# Reading an Antibody Interface on a BON Domain, One Substitution at a Time

Let's begin with the surface that the binder covered. The target was a BON domain-containing protein from Planctomycetia, and the modelled site was one face of a helix plus a neighbouring strand and nearby loops. Everything here, structures and outcomes alike, was computed; nothing was measured in an assay.

Target sequence: MTTSSINDVQPRAQSALDSSPIYDLHDLHVDRQGKTLLISGSVSSFYHKQLAQEAVRSVCDGIEVINSIRVE

The binder was an antibody Fv, with heavy chain HC and light chain LC, each numbered sequentially along the chain shown.

Starting binder: VH: EVQLVESGGGVVQPGRSLRLSCAASGFTFSDYNMHWVRQAPGKGPEWVAVIMSVGGTTHSADSVKGRFTISRDNSFNTLYLQMNSLGPEDTAVYYCARDKPSLRPGHFSEAFDFWGQGTLVTVSS VL: QSVLTQPPSVSGAPGQRVTISCTGSSSNIGAGIDVHWYQQLPGRAPKLLIFDNNKRPSGVPDRFSGSKSGTSASLAITGLQTEDEAYYYCQSYDLSIDEGVFGGGTKVTVL

Structure prediction before any mutation:
């Protein structure tokens, strides 16, 4: 059985943000950086920054996630 | 059994610093956002700060921003609070608390499902 | 002053029902953010009593229940017992200040 690679996980992470009921998460972007996912963009609150991170983490077992979302 | 044990409290003069520690056991510490919550004598709890499980991002209450720094060492299962420029308004029992996350579409919840016993910080002249 | 407002005290005789209100605003409870409740016995740390508005952790008796409507939440204690004498706090998150927030607490007295 093939373990998920970061190339397979990045589209799922982006889709988790794009399909969120929270509109501000739709403008966030997930980039691959080696074996790490980077979330970037901006949201209006720390709550939504945390929500975005948890949404990405829910599809990213075993992959490091760096949250660079700005709170504006 | 989940255990959280705070230490480092004491009596200090205004303007001084203290560093609190919280030793965690009985769970995978690195999986959880962790919080400090304080309670002044005779008052309700006041949230102080959070450090996220991923990336070490922190957020703190405006009342302590710039003076308090939350940090963690996942290798030693320990949460920290560096408290600088302490004043009488910072007198409280300081609790280490574990975040209980529940993710829903468009929401998550932040209950505090385990608390330590607290460590007392008294700032008096 | 607390972002979430609770009555400072309520009382009841053993066996009776008491309720504790938690009033917020459109920036917290009214924005759909969940409410959690804590029991604090004298000299002890708070203990999670109700989470996600109406769910009980394991070990919490079913005589404790929670609800949320509009900008407010409520904790009910039925079959009041002497060991229920404690402080009770509601907790949520406020989007306008972007912080976790607690009520000021309600002392339950068993007569």
């Amino acid at each position: 059985m093939t373990t998920s690679s970061i190339n397979d996980v990045q589209p799922r992470a982006q889709s988790a943000l794009d399909s969120s009921p929270i509109y501000d998460l739709h403008d966030l972007h997930v980039d691959r950086q080696g074996k790490t996912l980077l979330i970037s963009g901006s949201v209006s609150s720390f709550y939504h920054k945390q929500l975005a991170q948890e949404a990405v983490r829910s599809v990213c077992d075993g992959i490091e996630v760096i949250n660079s979302i700005r709170v504006e | 059994e989940v255990q959280l044990v705070e230490s480092g409290g004491g009596v200090v003069q205004p303007g001084r610093s203290l560093r609190l520690s919280c030793a965690a056991s009985g769970f995978t510490f690195s999986d959880y956002n962790m919080h400090w919550v304080r309670q002044a004598p005779g008052k309700g709890p006041e949230w102080v700060a959070v450090i996220m499980s991923v990336g070490g991002t922190t957020h703190s209450a405006d009342s302590v921003k710039g003076r308090f720094t939350i940090s963690r060492d996942n290798s030693f299962n320990t949460l920290y609070l560096q408290m600088n420029s302490l004043g009488p308004e910072d007198t409280a029992v300081y609790y280490c608390a574990r975040d209980k996350p529940s993710l829903r579409p468009g929401h998550f919840s932040e209950a505090f499902d385990f608390w330590g016993q607290g460590t007392l910080v008294t700032v008096s002249s | 002053q607390s972002v979430l407002t609770q009555p400072p005290s309520v009382s009841g005789a053993p066996g009776q029902r008491v309720t504790i209100s938690c009033t917020g605003s459109s920036s917290n409870i009214g924005a759909g953010i969940d409410v959690h409740w804590y029991q604090q016995l004298p000299g002890r740390a708070p203990k999670l009593l109700i989470f996600d508005n109406n769910k009980r952790p394991s070990g919490v008796p079913d005589r404790f229940s929670g609800s949320k409507s509009g900008t407010s939440a409520s904790l009910a204690i039925t079959g009041l017992q002497t060991e229920d004498e404690a402080y009770y706090y509601c907790q949520s998150y406020d989007l306008s200040i972007d912080e976790g927030v607690f009520g000021g607490g309600t002392k339950v007295t068993v007569l």

On the target, F46, Y47, Q50, L51, Q53 and E54 lay along the helix, and V65, I66 and N67 on the strand. HC V50, M52 and H59 sat against F46. HC F108 covered Y47, Q50 and L51. LC I33, Y93 and L95 surrounded Y47, while the side chain of LC D98 hydrogen-bonded to the backbone of F46 and Y47. Each round changed the running best, and a change was kept only if the prediction improved.

## HC G55S + HC D99S

Our first pair put serine at two heavy-chain positions. G55, in CDR-H2, grazed target V65; D99, in CDR-H3, grazed Q50. The double variant is expected to be a much weaker binder, so the start stayed the running best. The model placed neither serine reliably against the target. Such light contacts don't explain so large a drop, and the pair can't be separated.

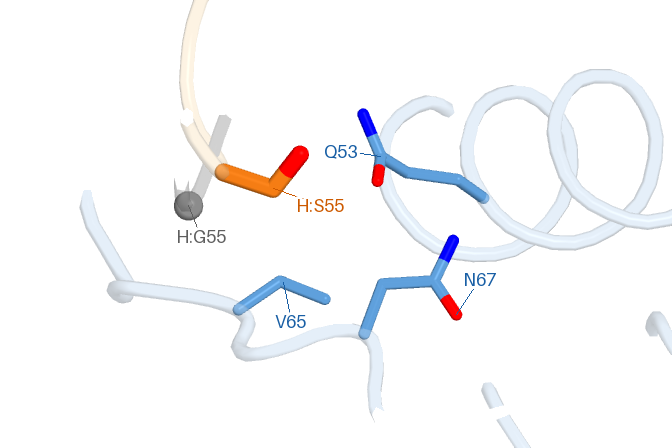
HC G55S, new side chain orange and old one gray, laid onto the earlier pose near target Q53, V65 and N67 in blue. Throughout, dashed lines are the polar contacts of just the one model drawn; a bond that most other predictions lack is treated as absent in the text.

## HC H59V

H59, in CDR-H2, rested its ring against target F46. What happens when valine takes its place? Predicted affinity was far lower, and the running best was unchanged. No dependable placement emerged for V59. Valine is smaller and has no aromatic ring, which probably left F46 poorly covered.

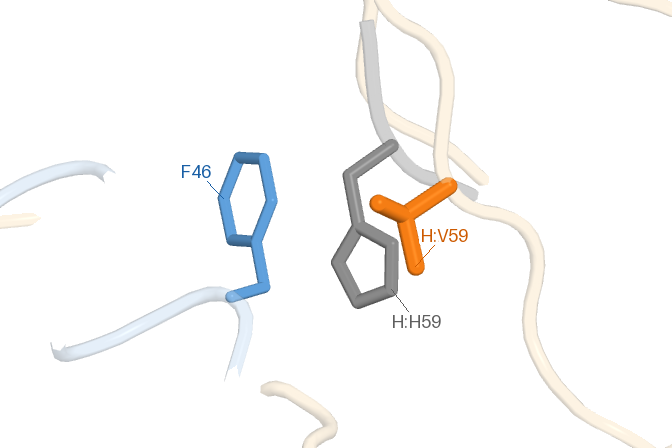
HC H59V beside target F46.

## HC G55P

Back to position 55, where glycine made only a glancing contact with V65. This time proline came in alone. The substitution is computed to be favorable, and P55 joined the running best. It lightly touched I66 and N67 as well as V65. Proline's extra nonpolar surface, and its stiffer backbone, may have suited the strand.

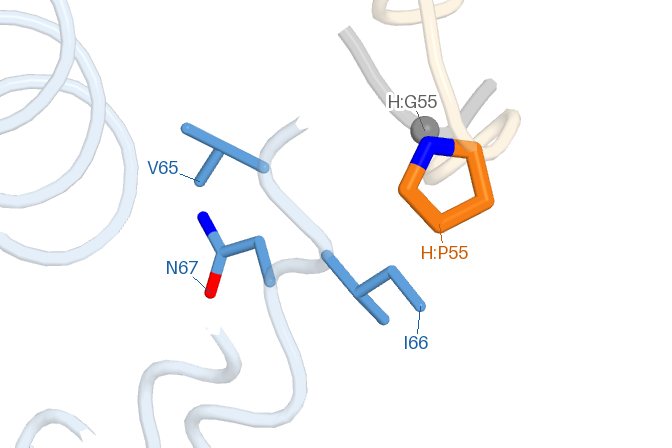
HC G55P beside target V65, I66 and N67.

## HC N33W + HC E110H + LC D98W

Here three positions changed together. HC N33 had no steady target contact, HC E110 lightly touched Q50, and LC D98 packed on S45 and F46 while its side chain bonded to the helix backbone. The trio was strongly disfavored by the calculation and was dropped. None of the new residues settled reliably. Tryptophan lacks aspartate's carboxylate, so losing that hydrogen bond may have contributed, but the round can't isolate it.

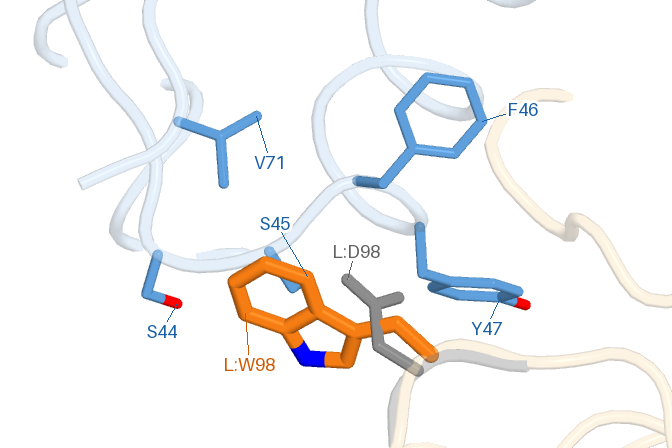
LC D98W laid onto the earlier pose, near target S44, S45, F46, Y47 and V71.

## HC P55N + HC H107E + LC I33N

Next, the new proline gave way to asparagine, HC H107, which brushed Y47 and L51, became glutamate, and LC I33, packed on Y47, became asparagine. The modelled interaction got much weaker, and the running best stood. Again, the new residues had no trustworthy placement. Polar asparagine is a poorer match than isoleucine for an aromatic ring, one possible factor among three.

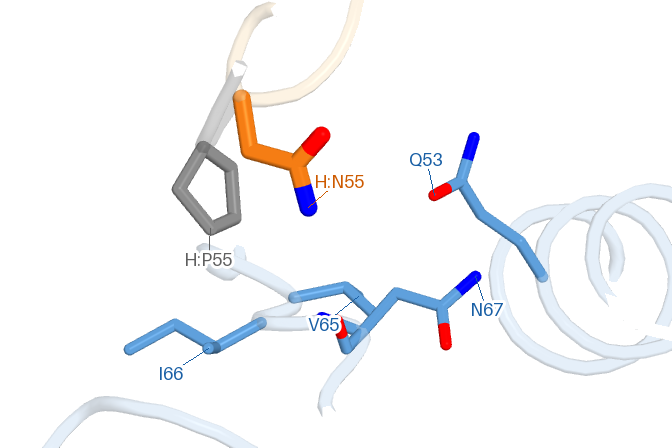
HC P55N near target Q53, V65, I66 and N67.

## HC H107Q + HC F108H

Now two neighbours in CDR-H3. H107 touched Y47 and L51 lightly; F108 packed on Y47, Q50 and L51, with a backbone hydrogen bond to Y47. With both replaced, the design is expected to be a weaker binder, and it was set aside. The model moved the antibody to a different place, where Q107 met N7, Q10 and R32, and H108 met R32 and Q33. Swapping a greasy ring for a more polar one may have loosened the original hold.

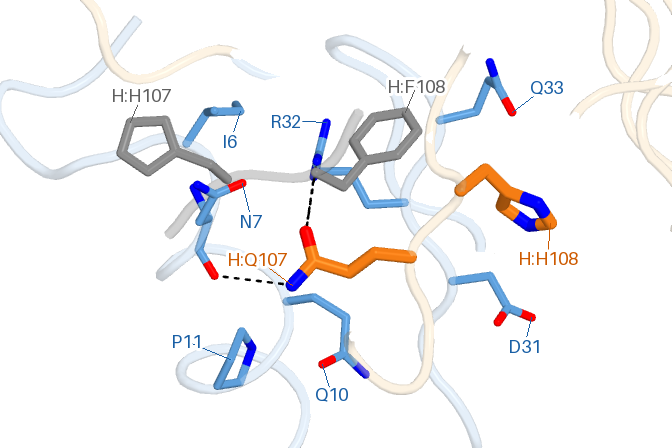
HC H107Q and F108H in the new pose, with the old binder laid on, near target N7, Q10, R32 and Q33.

## HC R104E

R104, in CDR-H3, had no steady contact with the target. Glutamate reversed its charge. Predicted affinity was lower, and arginine stayed. E104 made no steady contact either, so the contacts leave this result unexplained.

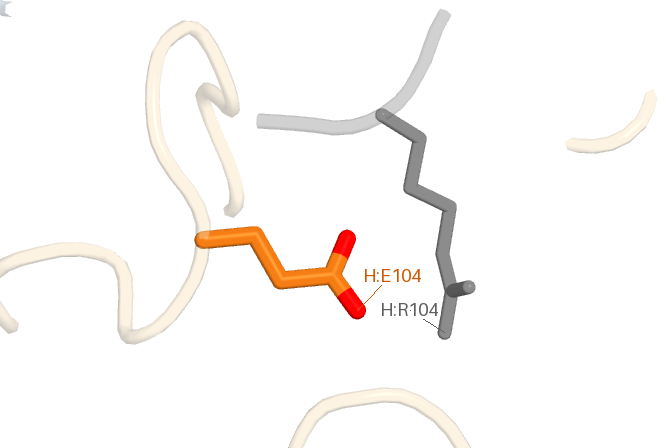
HC R104E, with the old binder laid onto the new pose and no target residue close enough to be drawn.

## HC M52V + HC T57S

In CDR-H2, M52 packed on F46, Q50 and Q53, and T57 on F46 and K49. Both were trimmed, to valine and serine. The calculation barely distinguished the pair from the running best, which was kept. Contacts to the same target residues became lighter, as smaller side chains would suggest, without a clear predicted cost.

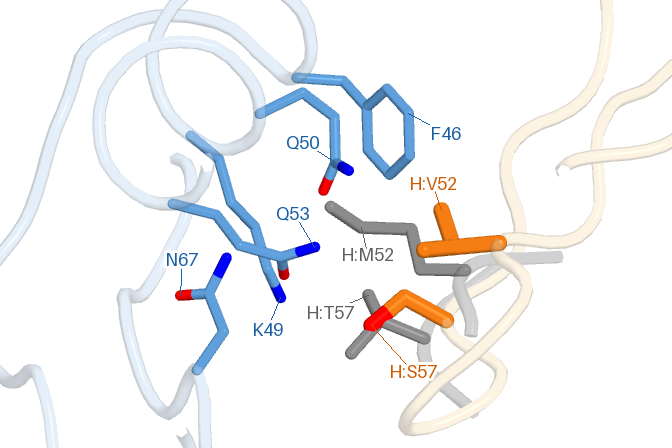
HC M52V and T57S near target F46, K49, Q50, Q53 and N67.

## HC V54F + HC L103T + LC Y93R

This round enlarged HC V54, which grazed V65; shortened HC L103, which packed on E54; and replaced the LC Y93 ring, which packed on Y47, with arginine. The combination was disfavored by the calculation and went no further. F54 did pack on R57 and V65, and R93 still reached Y47, but T103 lost its steady contact. Threonine's smaller size may explain that loss, though not necessarily the whole result.

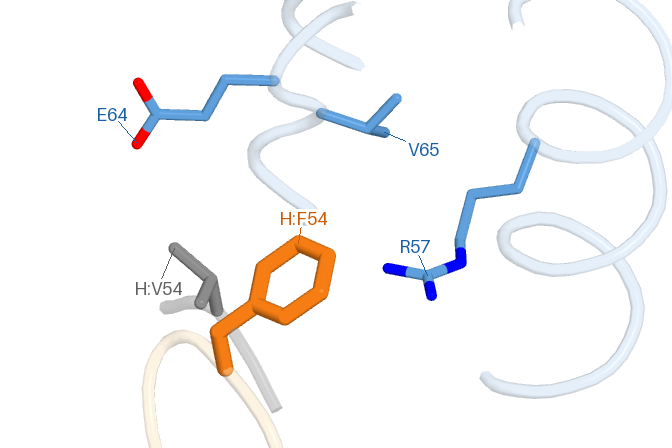
HC V54F near target R57, E64 and V65.

## HC G106D + HC F108M + LC L95V

HC G106 skimmed P21, I22 and L51; HC F108 held its place over Y47, Q50 and L51; LC L95 packed on Y47. Aspartate, methionine and valine replaced them. This is computed to be highly unfavorable, so all three originals remained. No new side chain had a reliable position. A charge beside nonpolar P21 and I22 is one plausible problem, and the lost F108 ring another.

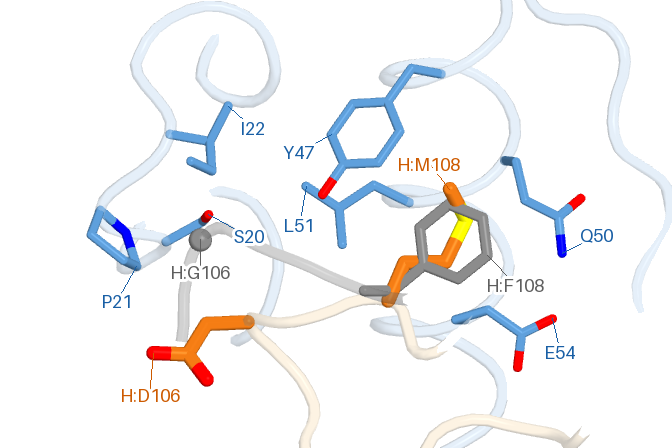
HC G106D and F108M near target P21, I22, Y47, Q50 and L51.

## HC F108P

Then F108 changed alone, to proline, putting its ring and its backbone bond to Y47 at stake. The modelled interaction got weaker; phenylalanine stayed. P108 still packed on Q50 and L51, but contact with Y47 was gone. The missing aromatic ring is the likely reason.

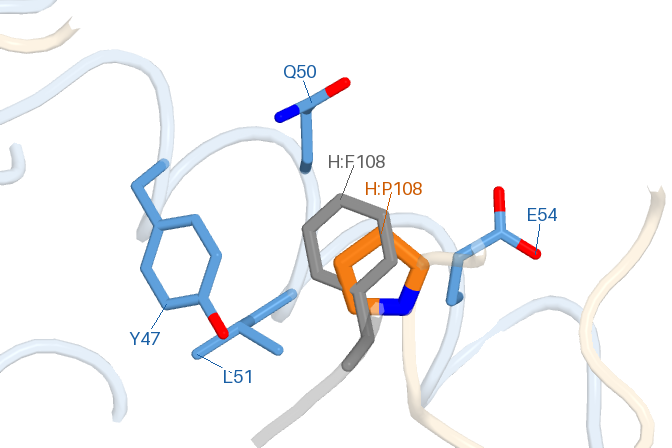
HC F108P near target Y47, Q50, L51 and E54.

## HC T58I + HC L103F + HC E110S

T58 grazed F46, L103 packed on E54, and E110 grazed Q50. Isoleucine, phenylalanine and serine replaced them. This trio is expected to be a stronger binder, and all three entered the running best. F103 now spread across L51, E54, A55 and S58, while HC P105 gained P21. I58 still only brushed F46, and S110 touched nothing steadily. The larger ring at 103 probably helped, though the credit can't be divided.

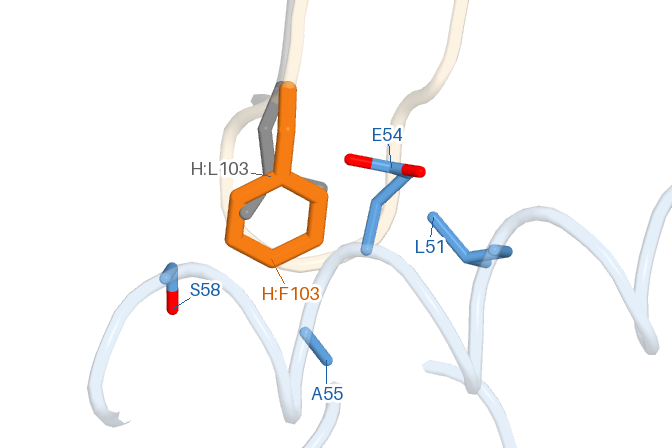
HC L103F near target L51, E54, A55 and S58.

## HC N33L + HC H107Y + LC Y93N

With that new background, HC N33 lightly touched Q53 and E54, H107 grazed Y47 and L51, and LC Y93 packed on Y47. Leucine, tyrosine and asparagine came in. Predicted affinity was much lower, and the running best held. L33 packed on Q50 and N93 still met Y47, yet HC V54 lost Q53, I66 and N67. That weaker grip on the strand may matter; which substitution caused it is unclear.

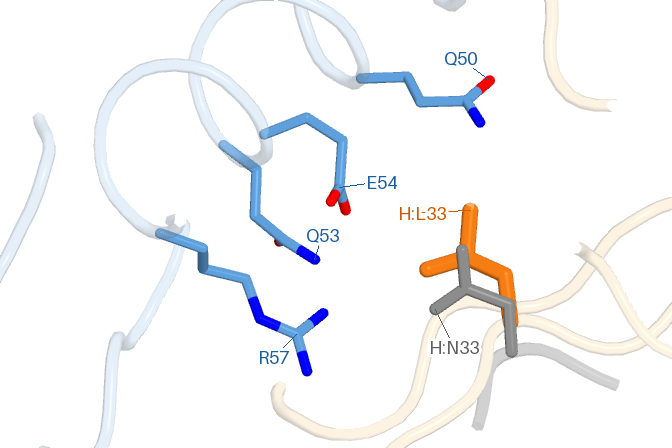
HC N33L near target Q50, Q53, E54 and R57.

## HC M52V

Valine returned at position 52, now alone, in place of a methionine packed on F46, Q50 and Q53. Once more the prediction was about level, so methionine stayed. V52 kept F46 only. Nearby, S53 lost its bond to R57, and V54 lost Q53 and N67. Holding F46 may have offset those losses.

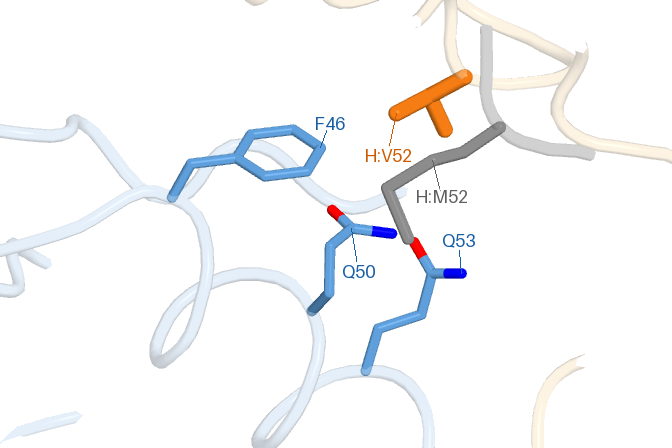
HC M52V near target F46, Q50 and Q53.

## HC S110L

S110 had no steady contact, so was there room for something greasy? Leucine went in, and the result is computed to be unfavorable; serine stayed. L110 did pack on Y47, but the whole pose shifted, and the S53 bond to R57 and V54's contacts with Q53 and I66 disappeared. Leucine's bulk may have pushed the antibody out of its better fit.

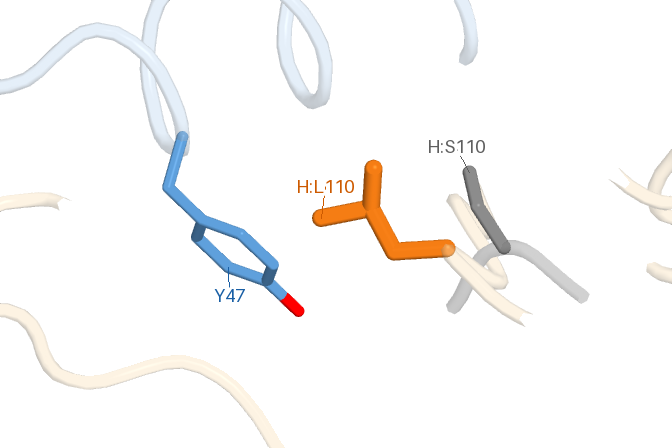
HC S110L near target Y47.

## HC F103I + HC G106L

F103 covered L51, E54, A55 and S58, and G106 brushed S20, P21, I22 and L51. Isoleucine and leucine replaced them. The pair is expected to be a weaker binder and wasn't carried forward. L106 packed on P21 and I22, but I103 lost steady contact and P105 lost P21. Isoleucine, smaller and without a ring, probably could not cover what F103 had.

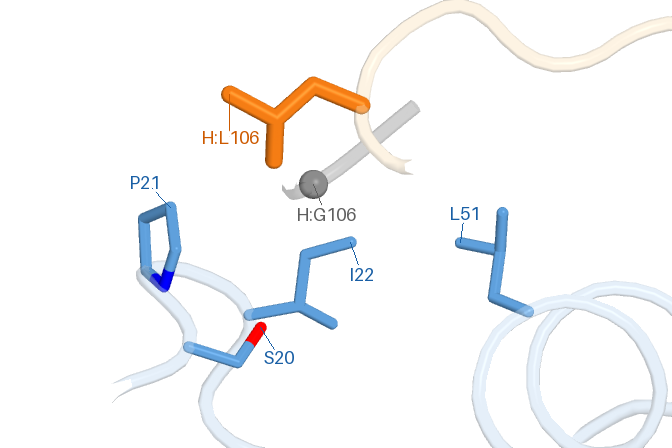
HC G106L near target S20, P21, I22 and L51.

## HC P55W + HC G56A + LC Y93R

HC P55 shared a backbone-to-backbone hydrogen bond with N67, HC G56 grazed K49 and N67, and LC Y93 packed on Y47. Tryptophan, alanine and arginine took over. The trio was heavily disfavored by the calculation, leaving the running best intact. None of the three was placed dependably. Tryptophan's bulk may have been too much beside the strand, but the substitutions were not separated.

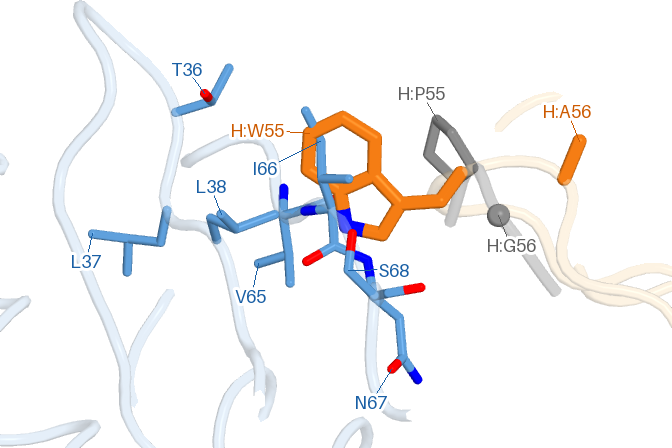
HC P55W and G56A laid onto the earlier pose, near target V65, I66 and N67.

## HC D31S + HC V54L

D31, in CDR-H1, made a backbone hydrogen bond to R57; V54 packed on Q53, R57, V65, I66 and N67. Serine and leucine replaced them. Predicted affinity was higher, and both became part of the running best. S31 lost its steady contact, while L54 packed on E64 and I66 and formed a backbone-to-backbone bond with N67. P55 now packed on N67, and P101 on E54. Leucine's greater reach may have helped at the strand, though D31S came with it.

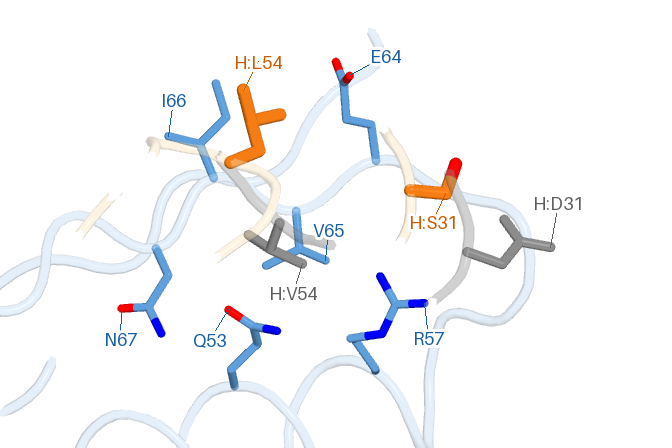
HC V54L and D31S near target Q53, R57, E64, V65, I66 and N67.

## The overall best

That last design was the overall best, and is expected to be a far stronger binder than the start. It carried HC D31S, V54L, G55P, T58I, L103F and E110S. Confidence in its modelled interface was only moderate.

Final binder: VH: EVQLVESGGGVVQPGRSLRLSCAASGFTFSSYNMHWVRQAPGKGPEWVAVIMSLPGTIHSADSVKGRFTISRDNSFNTLYLQMNSLGPEDTAVYYCARDKPSFRPGHFSSAFDFWGQGTLVTVSS VL: QSVLTQPPSVSGAPGQRVTISCTGSSSNIGAGIDVHWYQQLPGRAPKLLIFDNNKRPSGVPDRFSGSKSGTSASLAITGLQTEDEAYYYCQSYDLSIDEGVFGGGTKVTVL

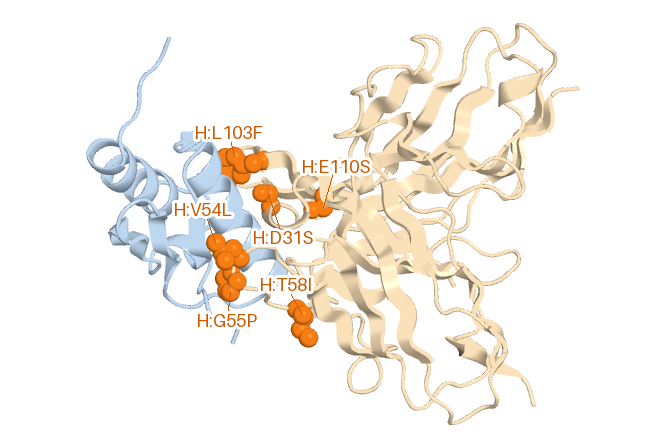
The whole final complex, target pale blue and binder pale orange, with the side chains that differ from the start as orange spheres.

## What this target wants from a binder

The predictions favored nonpolar and aromatic cover over the helix, backed by a close fit to the strand. Over F46, keep HC H59; valine there was costly on its own. HC M52 was more forgiving, since valine came out about even twice.

Over Y47, Q50 and L51, HC F108 wants its phenylalanine. Proline alone weakened the prediction, and histidine and methionine sat in losing combinations. Farther along the helix, HC 103 seems to want a large aromatic: phenylalanine arrived with a gain, and threonine and isoleucine with losses, though always in company.

At the strand, proline at HC 55 has the clearest support, having helped alone. Serine, asparagine and tryptophan there all appeared in losing groups. Leucine at HC 54 looks promising, with its credit shared.

On the light chain, I33, Y93, L95 and D98 are best left as they are: replacements appeared only in losing groups, so each one's own weight is unknown.

Finally, avoid filling gaps just because they look empty. Leucine at HC 110 gained a contact and still lost ground, and both larger residues at HC G106 came in losing pairs or trios. Avoid reversing the charge at HC R104 too, even though the contacts don't say why.